Researcher: The target is an HTH merR-type domain-containing protein from Oenococcus: MRMDEELKSRKVNELVDFQHIIHSMVKDDNVLIGISDLSDATGVSQTQLRYWLEKGYLKSRGTAKKKKFIYGTVFFVRMIKKYQDEGFTLASAVEHTKRHSTMIKAIKKMVFDRLENVQEEEKSTLIDLGVFDPQENKHLFASVTENGTKFELH

The starting minibinder is: MPTEAERRRQREADRRILERVAQHIFGSQTDLTPEELRLGLRLFVALMAVFEGYDPEVAREAAEDFLRER

Structure prediction before any mutation:
């Protein structure tokens, strides 16, 4: 009898510990950036960013002298600018951005909560999404190929 | 419409921010094997592109910068 199945299981479990990596990425404490970095990354002037902050459209951390932003604020500001470029008022652009961000946060949280492992195979990627039902011993896997994704229980 | 100079400035800012994010995530993970780190950085690039809206090429460059400085 070949030992390929035992070696295969050992390699999956021993090669990558994605839970520790994912926990590092999900931590609530984000990298903080200053307003000049935010302005450079987004193309929105510091004057405009200070105005948006004053209006309550952005959140900041740090002191009044040293305003800091979580790095995800880059995406938020880019979305506001995108909606403004499409013709929305600033207030409306902010509302659309908040709605978009809420949807993305939920999807991101689902991925971070469930993703346990990724294994690359010849023409597919097998993604371990964790325990399907707490009462069962099986995990939900996504088998991703160029033709689509199938869910499997193992 | 951004000029070429503005696009370059934005890419450079993104690259610096992303390298700091990579350092935050992986800098304290000193017990990762090289293979685990490489796979983690590939996941980092994908997640930053999909969920944070970064250009995947810029994220890949930032990951490479992190590796060179480690």

Modeller: All structures and outcomes here come from computational predictions of the interface, not from measurements.

Researcher: The first step makes L39T and L47E in the binder's second helix. L39 grazes target V16 and F18, and L47 rests on target F112. What happens?

Modeller: The pair comes out ahead in the prediction and is carried forward. T39 packs against target F18 and I21, while E47 keeps the F112 contact and forms a salt bridge with target K108. That charge pairing plausibly helps, though neither substitution is tested alone.

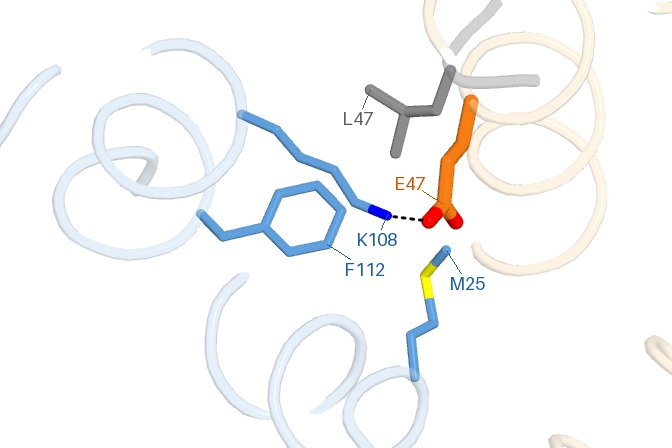
L47E beside target M25, K108 and F112, with the old side chain gray, the new one orange and target residues blue. Each close-up shows one of several predicted models, with close polar atoms joined by dashes; some don't hold up in repeat predictions, and the text doesn't count them.

Researcher: What about V21F with G53I? V21, in the first helix, sits against target V31 and Y71; loop residue G53 skims target F75 and R78.

Modeller: They fall far behind in the prediction. F21 meets target Y71, V74 and F75 but leaves V31, while I53 touches target M79 and makes a backbone hydrogen bond to R78. The added bulk may shift the binder.

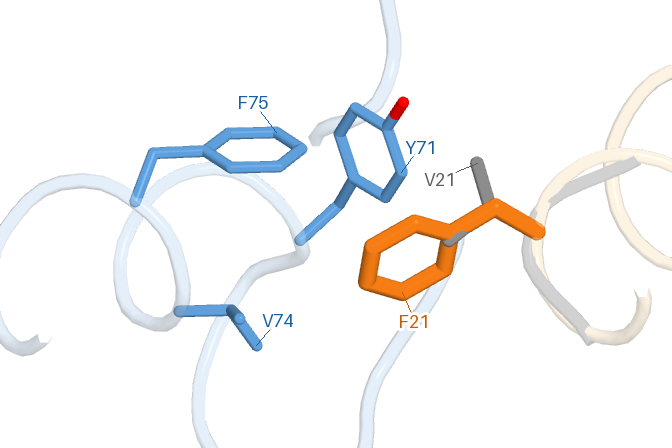
V21F near target Y71, V74 and F75, with the old binder overlaid on the new pose.

Researcher: And E36D? In the second helix, E36 contacts target V16 and I21 and hydrogen-bonds to the backbone of target D17.

Modeller: This is expected to hurt. D36 touches target F18, loses the hydrogen bond and lies near the like charge of target E14. Aspartate probably lacks the reach.

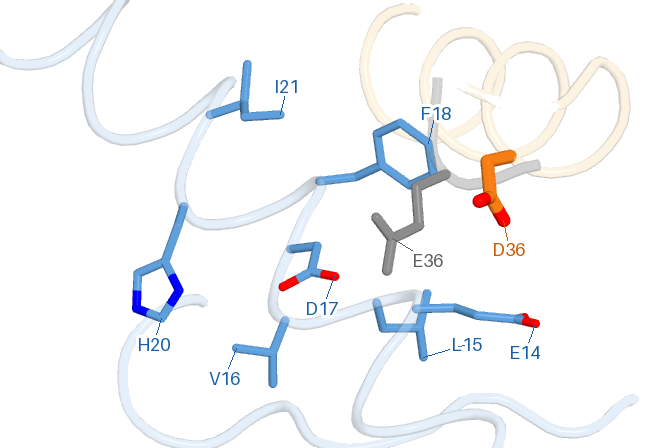
E36D among target E14, V16, D17, F18 and I21.

Researcher: How does Q10L fare? Q10 lies against target A41 from the first helix.

Modeller: It comes out far behind in the prediction. L10 touches target A41 and T42, while binder R9 loses target D40. The contacts don't explain so large a drop.

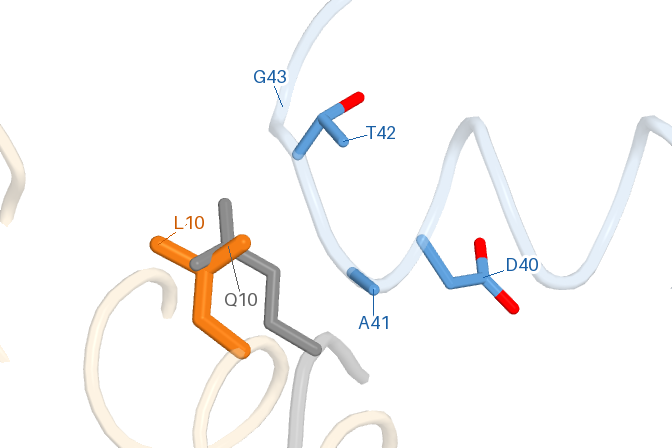
Q10L beside target D40, A41 and T42.

Researcher: Next door, R9 leans on target D40. What does R9A do?

Modeller: It is expected to hurt badly, and the binder has no reliable predicted placement. A long, positive side chain may matter beside that acidic residue.

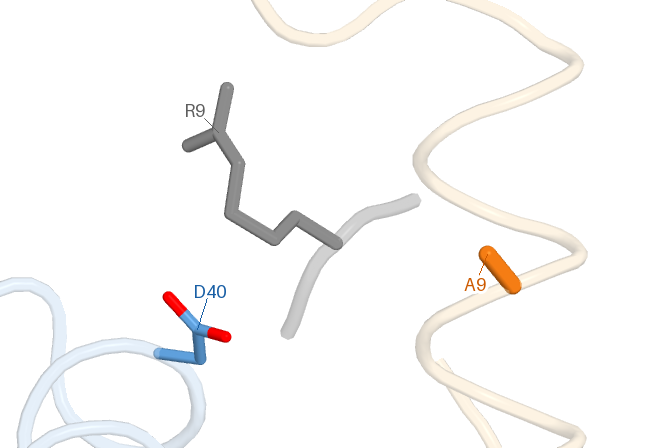
R9A near target D40, with the variant overlaid on the earlier pose.

Researcher: Now take A13R with F44Y. A13 nestles against target D40 and A41; F44, in the second helix, brushes target M25.

Modeller: The prediction puts them far behind, with the docking uncertain. Arginine may be too large for alanine's place, but F44Y could also contribute.

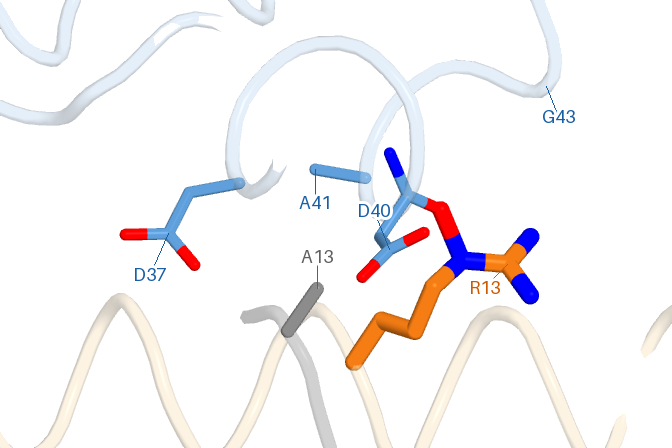
A13R beside target D37, D40 and A41.

Researcher: What of D14N and Y54E? Binder D14 forms a salt bridge with target R78, and loop residue Y54 lightly touches target Y71, V74 and R78.

Modeller: Together they are expected to hurt greatly, and no dependable arrangement emerges. Losing the charge opposite R78, the aromatic ring, or both could be responsible.

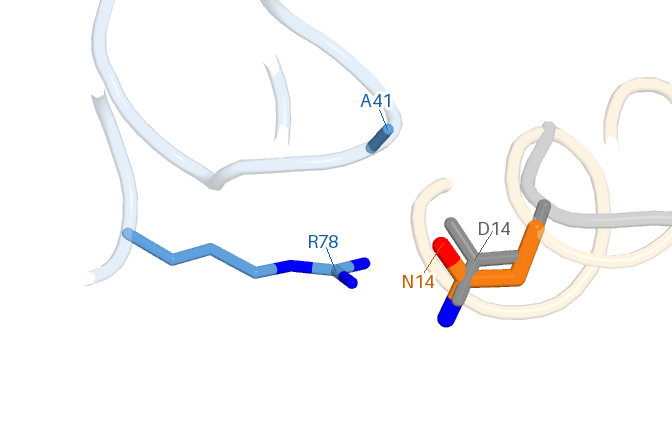
D14N near target A41 and R78, with the variant overlaid on the earlier pose.

Researcher: E35, early in the second helix, contacts target L15 and V16. How about E35P?

Modeller: The prediction is about level, so the best design so far stays. P35 only grazes target E14 and V16. Proline often fits near a helix's start, and the glutamate's packing seems dispensable.

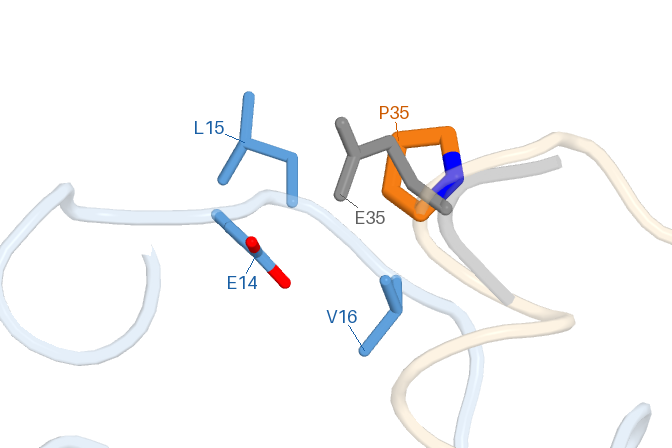
E35P beside target E14, L15 and V16.

Researcher: Then Q10K with F51D? Q10 touches target A41, and F51, in the second helix, lies against target I104, I107 and K108.

Modeller: This pair lands far behind in the prediction. K10 keeps A41 but approaches the positive target R78; D51 retains only K108. Charge repulsion and lost hydrophobic packing are both plausible causes.

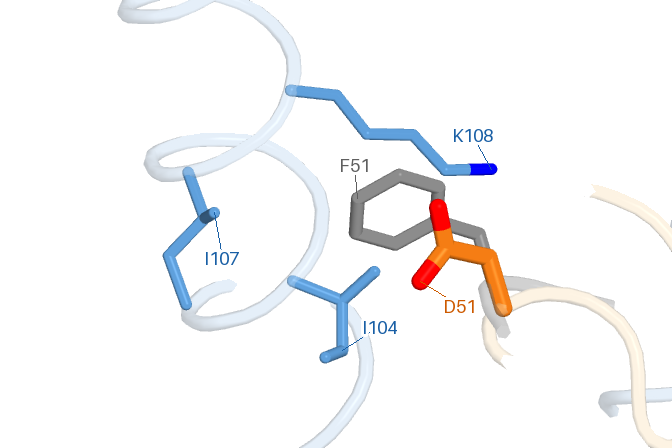
F51D beside target I104, I107 and K108.

Researcher: Back at E35, against target L15 and V16, what does E35I do?

Modeller: It makes little predicted difference and isn't kept. I35 rests on V16 alone, and its hydrophobicity apparently adds nothing.

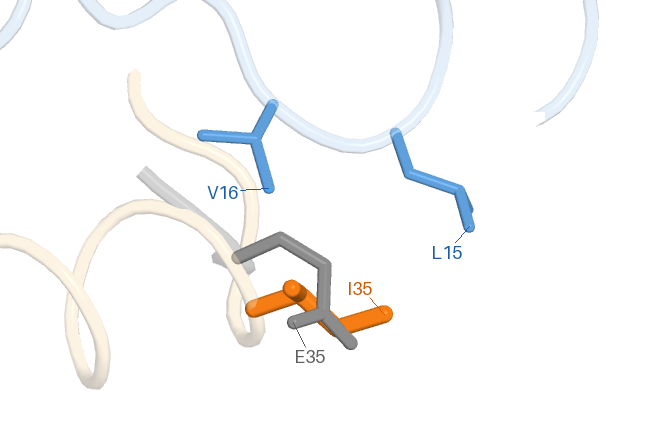
E35I near target L15 and V16.

Researcher: And E52A? At the end of the second helix, E52 packs against target Y71.

Modeller: The expected harm is large, and the model cannot place the binder with confidence. Alanine may lose both the Y71 packing and the salt bridge to target K108 seen in the starting design.

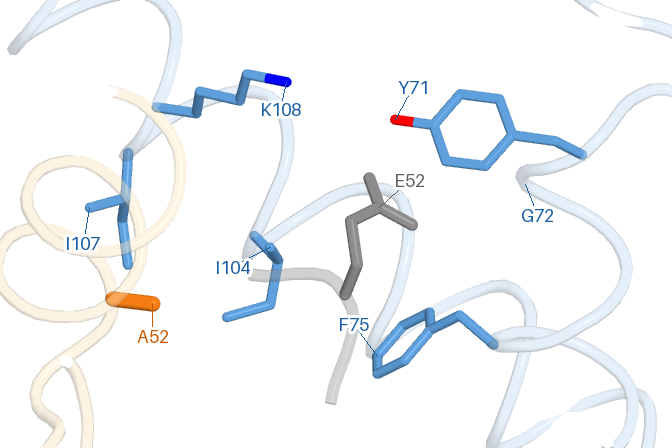
E52A near target Y71, F75 and K108, with the variant overlaid on the earlier pose.

Researcher: Consider D31E with F44M. Loop residue D31 touches and hydrogen-bonds to target H20, while F44 skims target M25.

Modeller: They come out behind in the prediction. E31 finds no consistent partner, and M44 still only skims M25. Aspartate's length may suit H20, though its effect isn't isolated.

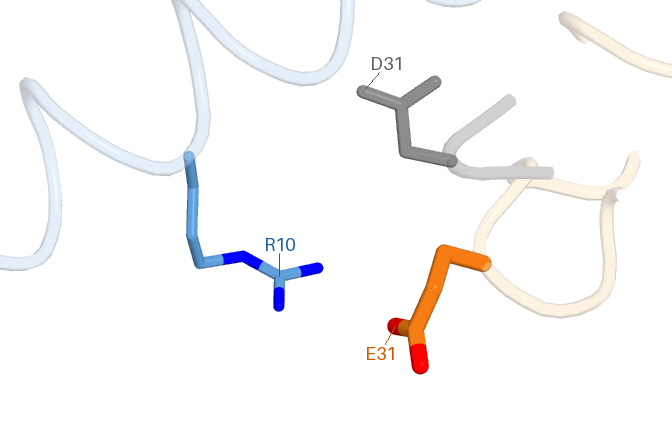
D31E with target R10, the old binder overlaid on the new pose.

Researcher: What about I25E with D31L? I25, in the first helix, rests on target M25, and D31 has that hydrogen bond to target H20.

Modeller: These are expected to hurt severely. E25 still meets M25, but puts a charge against a hydrophobic side chain. L31 cannot make the hydrogen bond and hardly reaches H20. Either could be costly.

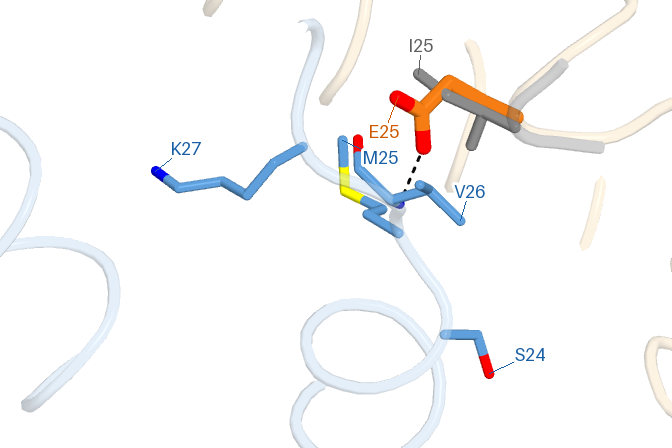
I25E beside target S24, M25 and K27.

Researcher: And I25V with E35D, where I25 contacts target M25 and E35 contacts target L15 and V16?

Modeller: The prediction leaves them behind. V25 keeps M25, D35 has no lasting contact, and binder E36 loses its hydrogen bond to target D17. Valine may fill the space less well, but the aspartate could also be responsible.

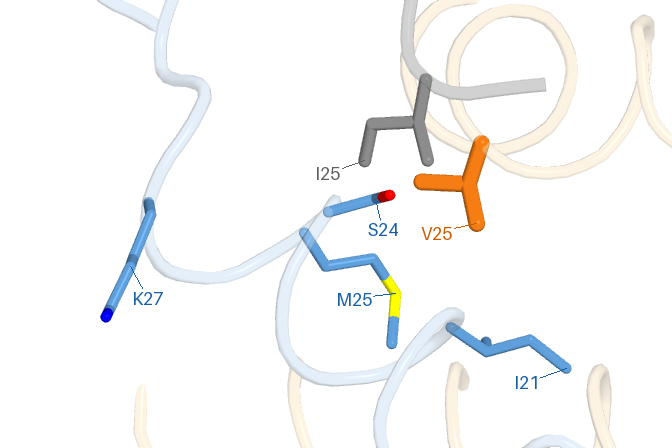
I25V near target I21, S24 and M25.

Researcher: What if I25, still against target M25, changes alone, as I25Y?

Modeller: That is expected to help, and it joins the best design so far. Y25 keeps M25 and hydrogen-bonds to target Y71. Tyrosine probably suits the spot by offering a packing ring with a polar tip.

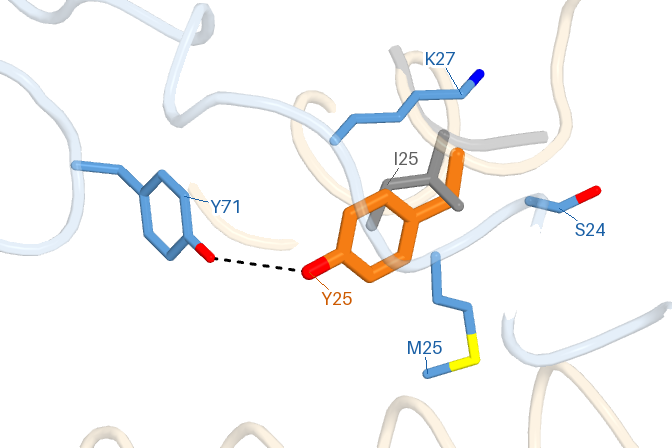
I25Y beside target S24, M25 and Y71.

Researcher: How does A13K do, given A13's contacts with target D40 and A41?

Modeller: It trails far behind in the prediction. K13 keeps both and forms a salt bridge with D40, but binder R9 and R16 lose their hold on that residue. As with arginine here, a long side chain may crowd its neighbours.

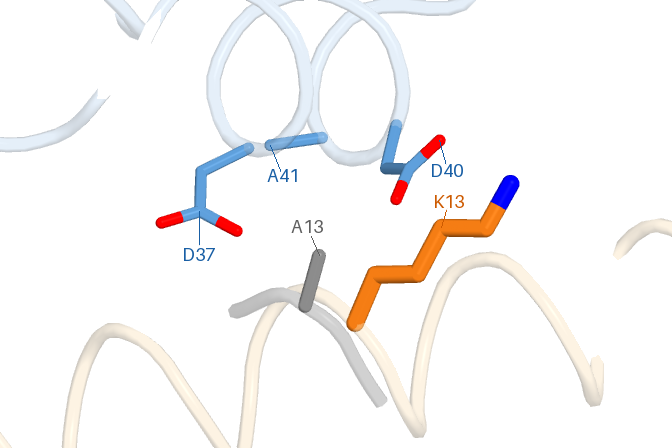
A13K beside target D37, D40 and A41.

Researcher: Next come F26L and E52D. F26 lies against target S24 and M25; E52 touches target Y71 and forms a salt bridge with target K108.

Modeller: The pair is expected to hurt a great deal. L26 has no stable contact, and D52 merely brushes target Y71, F75 and K108. Both replacements may be too short.

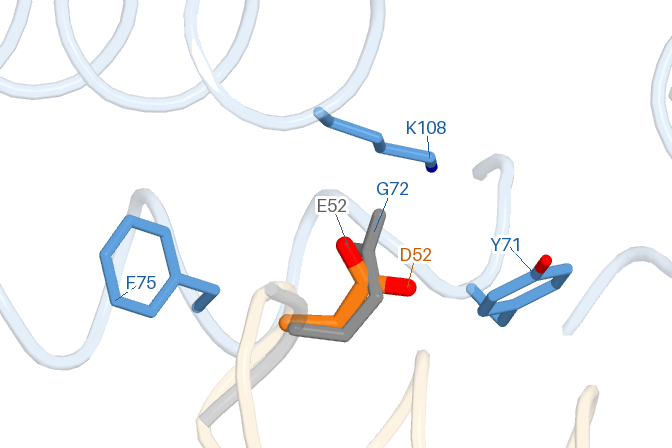
E52D near target Y71, F75 and K108.

Researcher: And Q10Y with H24T? Q10 meets target A41, while H24, in the first helix, contacts target K27 and V31.

Modeller: They come out far behind in the prediction. Y10 moves to target T42 and G43, and T24 touches target N30 and V31, losing K27. Every variant replacing Q10 drops sharply, suggesting glutamine fits there, though only Q10L isolates the position.

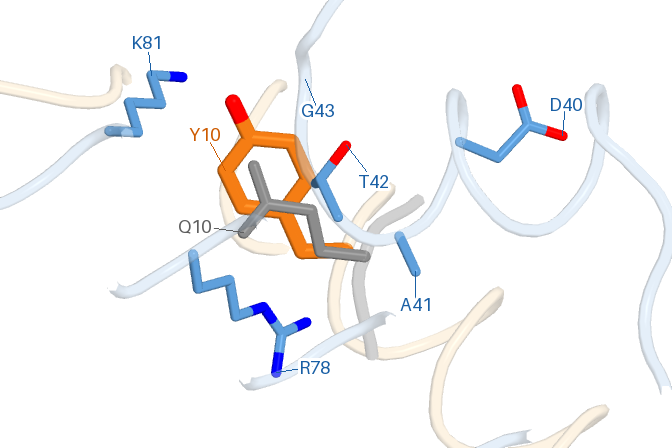
Q10Y near target A41, T42 and G43.

Researcher: What about R11N with Y54F? R11, in the first helix, has no regular target contact, and Y54 rests on target V74.

Modeller: This pair moves ahead in the prediction and is kept. N11 also stays clear of the target, while F54 packs against target Y71 and V74. Binder Y25 loses its hydrogen bond to Y71, so that bond seems dispensable. Dropping the hydroxyl at 54 may improve hydrophobic packing, but R11N could contribute indirectly.

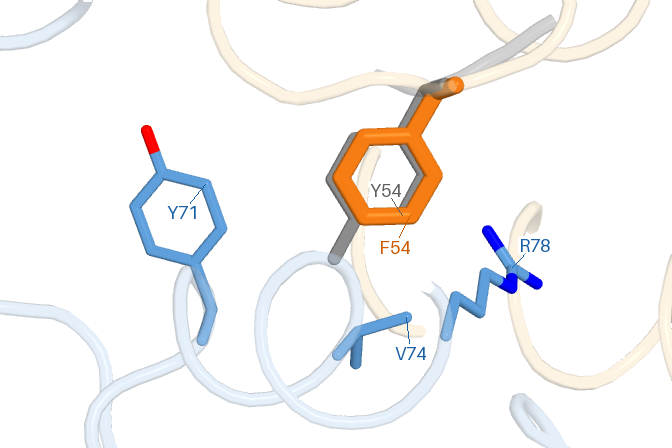
Y54F beside target Y71, V74 and R78.

Researcher: Which design is best overall?

Modeller: The one carrying R11N, I25Y, L39T, L47E and Y54F, which comes out far ahead of the start in the prediction, with a confidently modelled interface.

Its sequence is: MPTEAERRRQNEADRRILERVAQHYFGSQTDLTPEELRTGLRLFVAEMAVFEGFDPEVAREAAEDFLRER

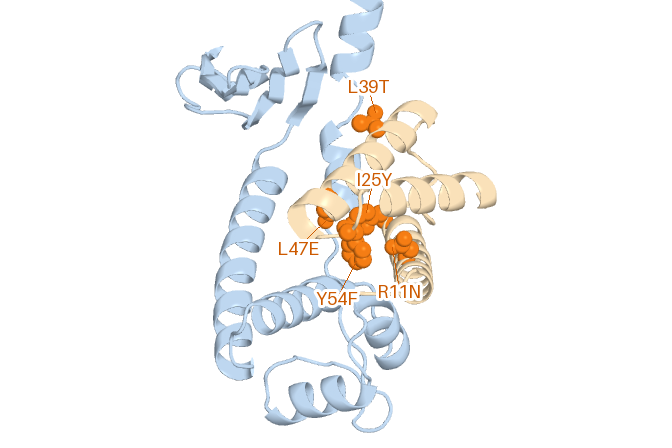
The final complex, with the target pale blue, the binder pale orange and side chains that differ from the start as orange spheres.

Researcher: What does this target want from a binder?

Modeller: The predictions favor hydrophobic packing bordered by well-placed polar groups. Binder Y25 and F26 cover target M25, T39 meets target F18 and I21, F51 lies on target I104 and I107, and V21 and F54 meet target Y71. Around these, binder E47 and E52 pair with target K108, D14 pairs with target R78, and D31 and E36 hydrogen-bond to target H20 and the D17 backbone. Near target D40 and A41, the predictions favor keeping binder R9, Q10 and a small residue at 13.

They disfavor shortening E36 or E52 and putting a long, positive side chain at 13. Bulk at 21, acids at 25 or 51, and replacing D14 or D31 also look unfavorable, though that evidence comes only from paired substitutions. Binder position 35 tolerates proline or isoleucine, with no predicted gain.